A binder for this site on a bacterial DUF2867 domain-containing protein had to reconcile two kinds of chemistry. The site's helices present aromatic and aliphatic side chains, which favor burial, alongside arginine and lysine, whose charges need water or a polar partner. All structures and binding outcomes described here came from computational prediction, and none was measured.

Target sequence: MLIDQLLPNFDIQARYQIDIDAPVERAYAVARHHDMRDSFIIRWLCRLRGLPKSSLTFEGMFKLGFVQLADKPSQEIVFGLVGRFWTPSPQILRIQADDFLTFNQPGFAKVVGNIAFMPRSDAMGVRVSTETRVRCFGNSSRRAFRLYWLLIAPFSGIIRKEWLRLIKHRAEAR

Starting minibinder, 65 residues: MTLKELYELYAKNKGNPYARFKIAGEIFEKAEKIDPDSEEAKQAYQVFWGAAQDFAEDYIESDNN

Backbone model:
Amino acid sequence: MLIDQLLPNFDIQARYQIDIDAPVERAYAVARHHDMRDSFIIRWLCRLRGLPKSSLTFEGMFKLGFVQLADKPSQEIVFGLVGRFWTPSPQILRIQADDFLTFNQPGFAKVVGNIAFMPRSDAMGVRVSTETRVRCFGNSSRRAFRLYWLLIAPFSGIIRKEWLRLIKHRAEAR
Amino acid sequence: MTLKELYELYAKNKGNPYARFKIAGEIFEKAEKIDPDSEEAKQAYQVFWGAAQDFAEDYIESDNN
Repeated sequence: MLIDQLLPNFDIQARYQIDIDAPVERAYAVARHHDMRDSFIIRWLCRLRGLPKSSLTFEGMFKLGFVQLADKPSQEIVFGLVGRFWTPSPQILRIQADDFLTFNQPGFAKVVGNIAFMPRSDAMGVRVSTETRVRCFGNSSRRAFRLYWLLIAPFSGIIRKEWLRLIKHRAEAR
Repeated sequence: MTLKELYELYAKNKGNPYARFKIAGEIFEKAEKIDPDSEEAKQAYQVFWGAAQDFAEDYIESDNN
């Protein structure tokens, strides 16, 4: 997994998966061009955190400050983000992919997220997974993020499950 | 819909966390657009957060069944 190379050490991990009865290339295409703006569940949960509706597309997340770290077609896409997400006015740093690996400034956290595609041998379909890893730099930021995570982890889980369900629905519809 | 009409619709959906979460988001968005610093916007946010918590509890319970 490319995510293992990009953030091998982390303080927080969450993983979700879904089985999709569609070719891997179709599931990848749906995920690569995702648009979640019609999901009120995702829209409202993100709105509570102050994220704009425009950030709910693949292209829109890069405007928010995500950087694409890797894209291996039909295998794995990896994204990164750097900031102080636990604060009321989160500071998101704009960072290039080449600088992401070495970033370690105290007071910040790095987030790596992926979507990965594993062909199912017997079912002629694909298992699609998403994993989020967070590494905090500095003991005070780590403690602050862990408290923040206790509050938002259930909502984050719902967003991830809904994201995978949307990909499944769209991939299986064609 | 007006804020008054949205709050009436919210009240009509007591016991339906899914519907209440959807309506509460609309209430907050409308109140914030009118005046984001108003007491009305602050109240709408509190309603929205409470509806989100009720929805999340219901969602998790349904997902485990």

On the binder's second helix, Tyr18, Phe21 and Lys22 gathered around target Phe40, while Glu29 and Glu32 paired with target Arg47. Its third helix ran from Tyr45, Phe48 and Trp49, around target Leu48, to Asp63, beside target Lys161 and Arg165.

## Trial 1: Tyr45 to Trp

Changing binder Tyr45 to Trp sent computed binding sharply down. The tyrosine had rested against target Leu48 and hydrogen-bonded to its backbone. The larger indole may have fitted poorly there, but the variant could not be placed reliably, and the starting design was retained.

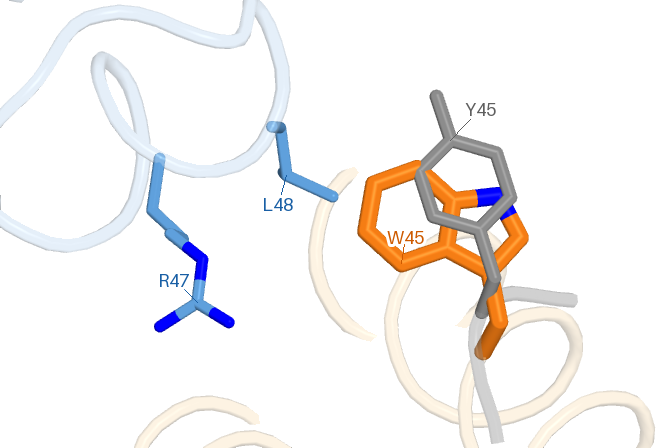
Tyr45 to Trp, with the old side chain in gray, the new one in orange, and target Arg47 and Leu48 in blue. Only one of the repeated predictions is pictured each time, with dashes for its possible hydrogen bonds; the discussion ignores those that don't recur across predictions.

## Trial 2: Ala56 to Val

The binder substitution Ala56 to Val was computed to be favorable and was carried forward. Alanine had touched only target Phe155, whereas valine also reached Ile158. The added methyl groups probably buried more nonpolar surface, outweighing the loss of binder Tyr45's hydrogen bond.

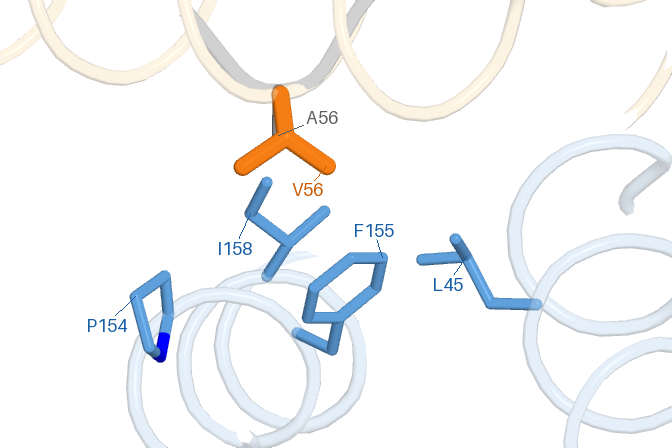
Ala56 to Val, with target Leu45, Pro154, Phe155 and Ile158.

## Trial 3: Glu29 to Asp

Shortening binder Glu29 to Asp was predicted to weaken binding, so glutamate stayed. Both acids lay against target Trp44 and formed a salt bridge with Arg47. Binder Phe28 even gained contact with that arginine, and Tyr45 recovered its hydrogen bond, so the contacts did not explain the decline.

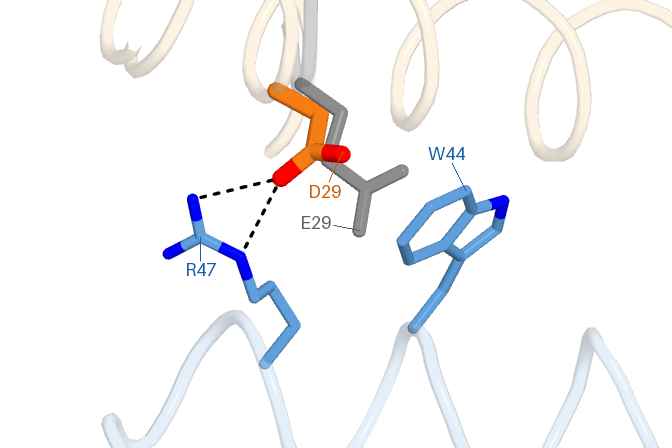
Glu29 to Asp, beside target Trp44 and Arg47.

## Trial 4: Tyr18 to Leu

With Tyr18 changed to Leu, the binder greatly underperformed the best design so far in silico and was discarded. Tyrosine had leaned on target Phe40, and the variant had no dependable binding geometry. A shorter, branched side chain may have lacked the reach or flat surface to cover that ring.

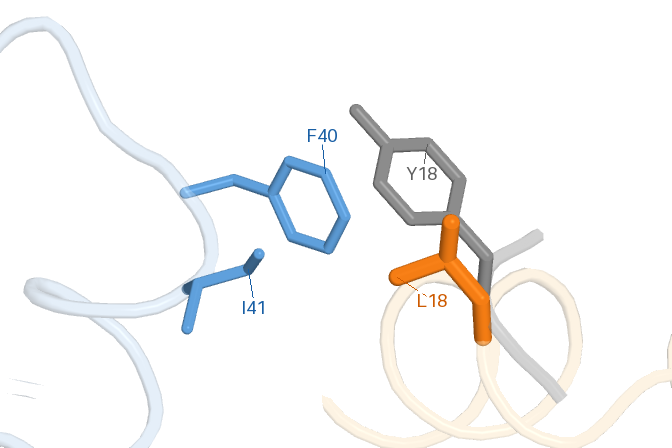
Tyr18 to Leu, near target Phe40 and Ile41.

## Trial 5: Phe21 to Gly, Lys22 to Tyr

Together, binder Phe21 to Gly and Lys22 to Tyr were expected to hurt binding severely, and neither was kept. Phe21 had covered target Phe40, Trp44 and Leu45, while Lys22 had touched Phe40 and made a backbone hydrogen bond to Trp44. No credible complex emerged. Glycine removes a large hydrophobic group and tends to loosen helices, although the tyrosine could also have contributed.

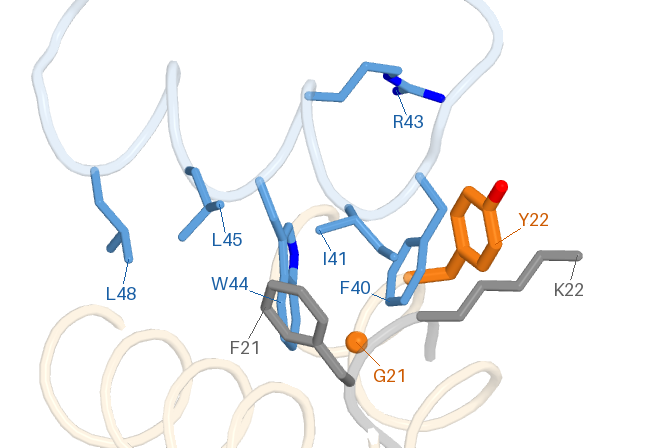
Phe21 to Gly and Lys22 to Tyr, with target residues including Phe40, Trp44 and Leu45.

## Trial 6: Tyr45 to Arg, Tyr59 to Thr

Computed binding fell steeply when binder Tyr45 to Arg was combined with Tyr59 to Thr. Tyr45 had contacted target Leu48, and Tyr59 had lain on target Ile158 while hydrogen-bonding to Arg165. Losing both rings plausibly loosened two separate parts of the third helix's interface, though the variant's placement was uncertain. Both tyrosines were retained.

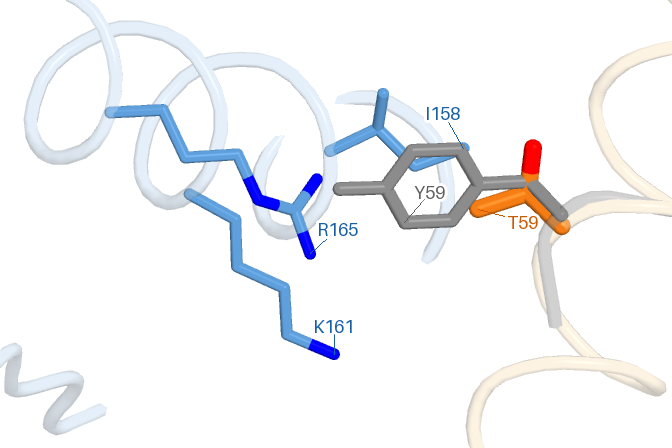
Tyr59 to Thr, overlaid on the earlier design's pose, with target Ile158, Lys161 and Arg165.

## Trial 7: Phe48 to Leu

Binder Phe48 to Leu was computed to be strongly unfavorable and was not adopted. Leucine still met target Trp44 and Leu48, but its surroundings changed. Binder Tyr18 moved from target Phe40 to Ile41, binder Lys22 lost its backbone hydrogen bond to Trp44, and binder Phe28 gained contact with that tryptophan. In this background, the smaller side chain may have let the second helix settle less favorably.

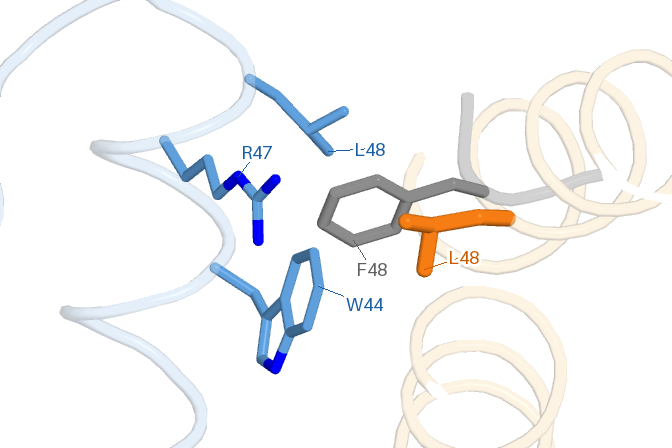
Phe48 to Leu, facing target Trp44, Arg47 and Leu48.

## Trial 8: Phe21 to Ala, Ala52 to Ile

Pairing binder Phe21 to Ala with Ala52 to Ile was predicted to weaken binding greatly, and the pair was dropped. Alanine presumably could not replace a ring spanning target Phe40, Trp44 and Leu45, while isoleucine added bulk where Ala52 had only grazed target Leu48. The predicted arrangement was unreliable, and either substitution could have been responsible.

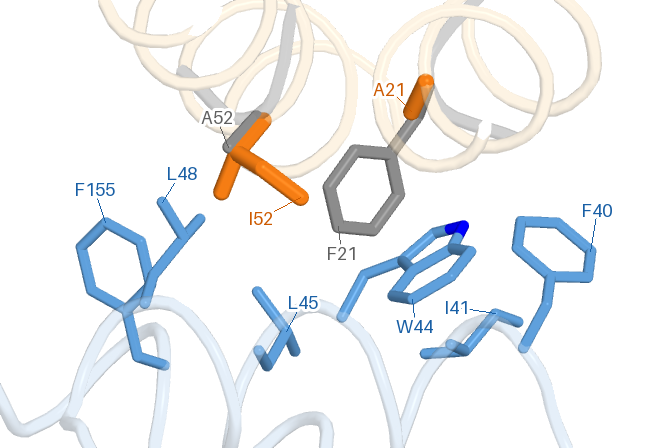
Phe21 to Ala and Ala52 to Ile, overlaid on the earlier pose, with target residues including Phe40, Trp44 and Leu48.

## Trial 9: Lys22 to Ala, Ala52 to Met

A binder carrying Lys22 to Ala and Ala52 to Met underperformed badly in silico and was set aside. Alanine removed the long side chain that had lain along target Phe40, and methionine may have crowded the region where Ala52 had brushed target Leu48. Without a trustworthy structure, both explanations remained tentative.

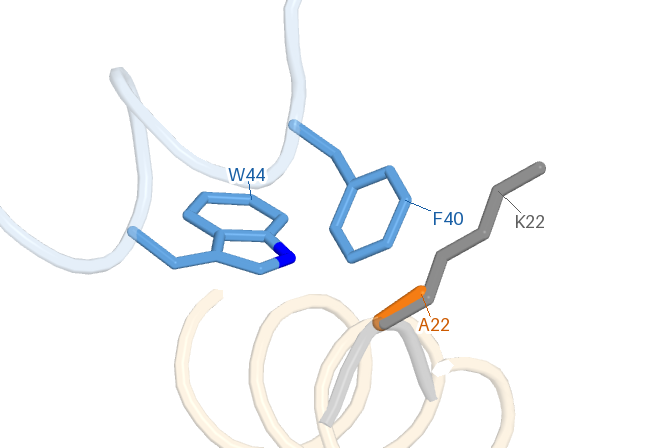
Lys22 to Ala, superimposed on the earlier pose, with target Phe40 and Trp44.

## Trial 10: Tyr18 to Arg, Ile60 to Tyr

Binder Tyr18 to Arg and Ile60 to Tyr sent computed binding sharply up, and both joined Val56 in the best design so far. Arginine preserved the contact with target Phe40, perhaps through its long chain and flat guanidinium group. Ile60 had touched only target Pro154, whereas tyrosine also hydrogen-bonded to that proline's backbone and reached Ile158, as did binder Phe55. A ring bearing a hydroxyl seems suited to this mix of nonpolar surface and backbone carbonyl, but neither substitution was tested alone.

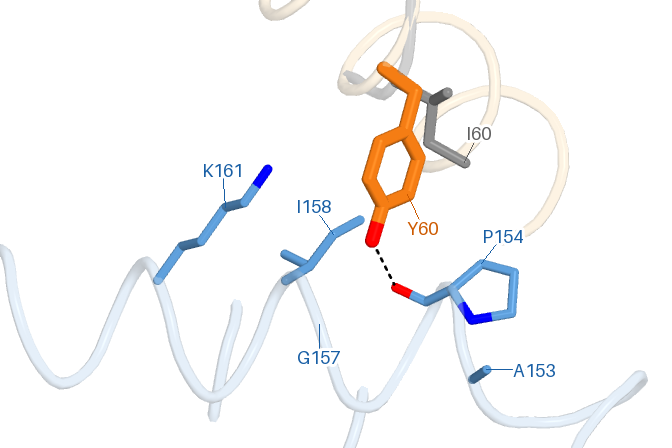
Ile60 to Tyr, with target Ala153, Pro154, Gly157, Ile158 and Lys161.

## Trial 11: Phe48 to Arg, Trp49 to Met

The combination of binder Phe48 to Arg and Trp49 to Met was computed to be highly unfavorable, so both aromatics stayed. Phe48 had contacted target Trp44, Arg47 and Leu48, and Trp49 had bridged target Leu48 and Phe155. The variant found no convincing placement, possibly because it brought positive charge near Arg47 while reducing hydrophobic cover.

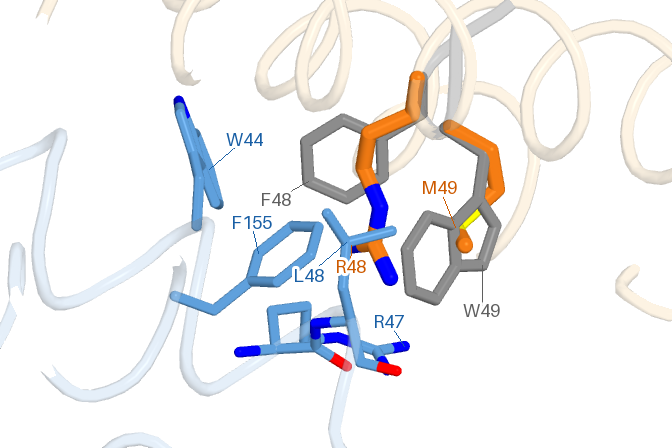
Phe48 to Arg and Trp49 to Met, overlaid on the earlier pose, with target Trp44, Arg47, Leu48 and Phe155.

## Trial 12: Ala41 to Tyr

Binder Ala41 to Tyr left computed binding essentially unchanged and was not kept. Neither side chain engaged the target consistently from this third-helix position. Binder Tyr45 lost its contact with target Leu48, at no evident cost.

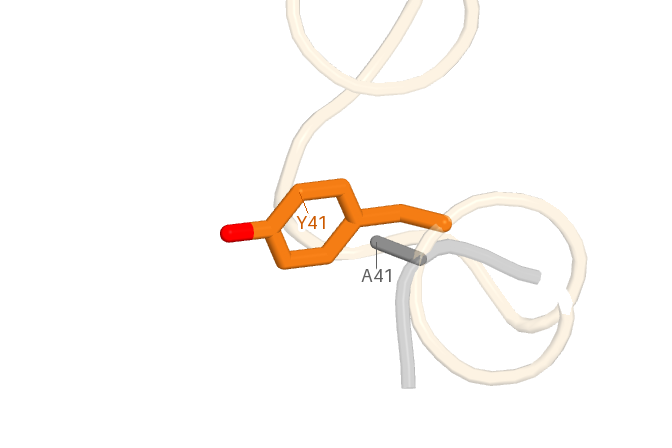
Ala41 to Tyr, with no target residue close enough to be drawn.

## Trial 13: Lys22 to Glu, Glu29 to Thr

Changing binder Lys22 to Glu and Glu29 to Thr was expected to hurt binding greatly, and both were rejected. Glu22 touched target Phe40 and Trp44 but lacked the earlier backbone hydrogen bond. Thr29 hydrogen-bonded to target Arg47, whereas glutamate had by now paired with Arg43 while resting on Trp44. Binder Phe55 and Tyr59 also parted from target Ile158 and Lys161, respectively. These losses apparently outweighed a new contact between binder Glu26 and target Trp44 and the return of binder Tyr45's hydrogen bond.

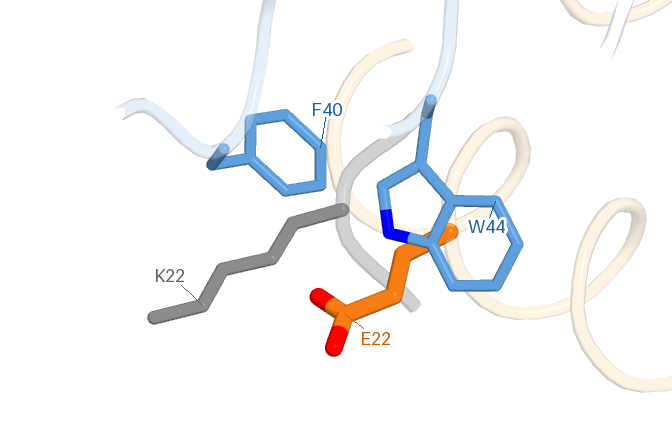
Lys22 to Glu, beside target Phe40 and Trp44.

## Trial 14: Ala31 to Val

With Ala31 changed to Val, the binder performed about as well in silico as the best design so far, and alanine remained. Neither residue made a lasting contact from this second-helix position, which probably explains the indifference.

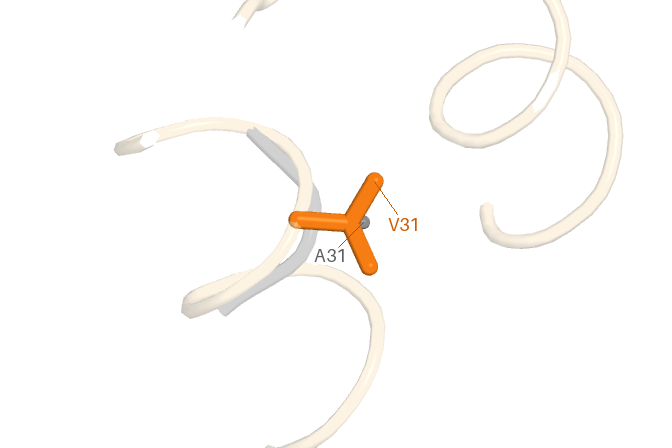
Ala31 to Val, with no target residue within drawing distance.

## Trial 15: Phe48 to Leu, Gln53 to Leu

Binder Phe48 to Leu, now accompanied by Gln53 to Leu, was predicted to strengthen binding, and both were adopted. Glutamine had made no persistent contact, whereas Leu53 settled against target Phe155. Binder Leu48 kept target Trp44 and Leu48 but gave up Arg47. As in trial 7, binder Phe28 gained Trp44 and Lys22 lost its backbone hydrogen bond. Extra burial of Phe155 may have compensated, although binder Arg18 and Tyr60, absent in trial 7, could also have made the smaller residue tolerable.

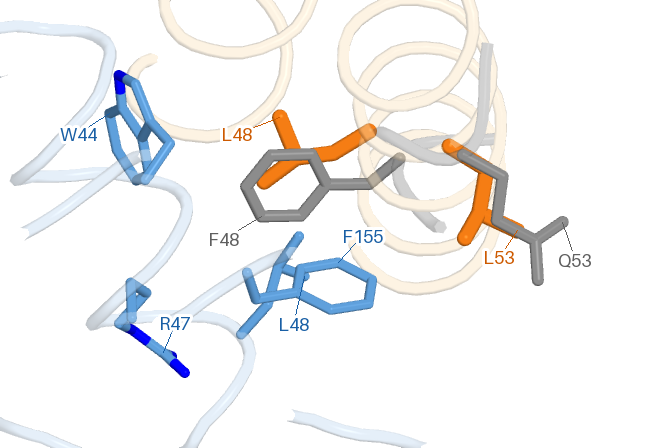
Phe48 to Leu and Gln53 to Leu, with target Trp44, Arg47, Leu48 and Phe155.

## Trial 16: Phe28 to Pro, Phe55 to Met

Binder Phe28 to Pro with Phe55 to Met drove computed binding far down, and neither was retained. Phe28 had lain against target Trp44 and Arg47, and Phe55 had linked target Ile41 and Ile158. No well-defined complex was predicted. Proline probably disturbed the second helix, but its effect could not be separated from the loss of either ring.

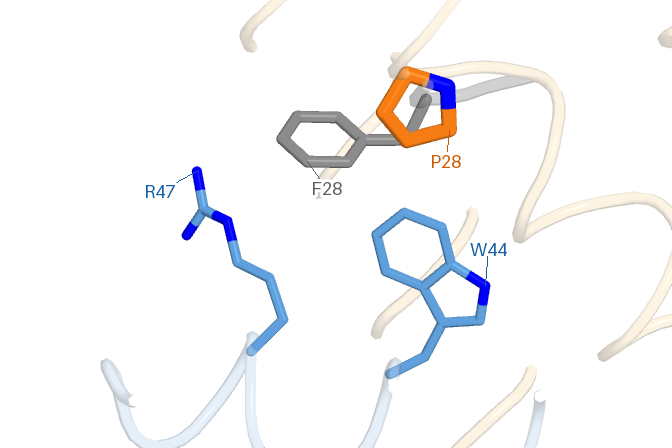
Phe28 to Pro, superimposed on the earlier pose, with target Trp44 and Arg47.

## What the predictions favor

The best design overall came from trial 15 and far outperformed the start in silico. It carried Tyr18 to Arg, Phe48 to Leu, Gln53 to Leu, Ala56 to Val and Ile60 to Tyr.

Final sequence: MTLKELYELYAKNKGNPRARFKIAGEIFEKAEKIDPDSEEAKQAYQVLWGAALDFVEDYYESDNN

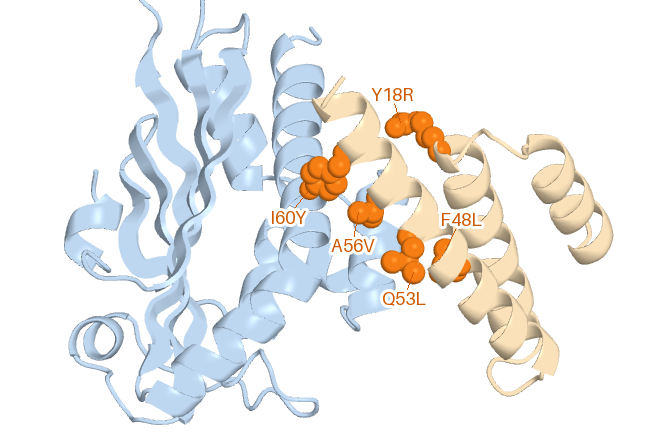
The final complex, with the target in pale blue, the binder in pale orange, and side chains differing from the start as orange spheres.

The predictions favored broad hydrophobic cover of two target patches. Around target Phe40, Trp44 and Leu48, this meant binder aromatics at 21, 28, 45 and 49, long side chains at 18 and 22, and a nonpolar residue at 48 whose preferred size depended on context. Around target Pro154, Phe155 and Ile158, it meant binder Leu53, Phe55 and Val56, with tyrosines at 59 and 60 combining packing and hydrogen bonding. Only Val56 was shown to help on its own. Binder Glu29, Glu32 and Asp63 supplied acidic partners for target Arg43, Arg47 and Lys161.

The predictions disfavored shortening binder Glu29, leucine at 18 and tryptophan at 45. Paired substitutions argued, less directly, against stripping the ring from 21, enlarging 52, placing positive charge at 48 or putting proline in the second helix. Added bulk at 31 or 41, away from the target, brought no computed benefit.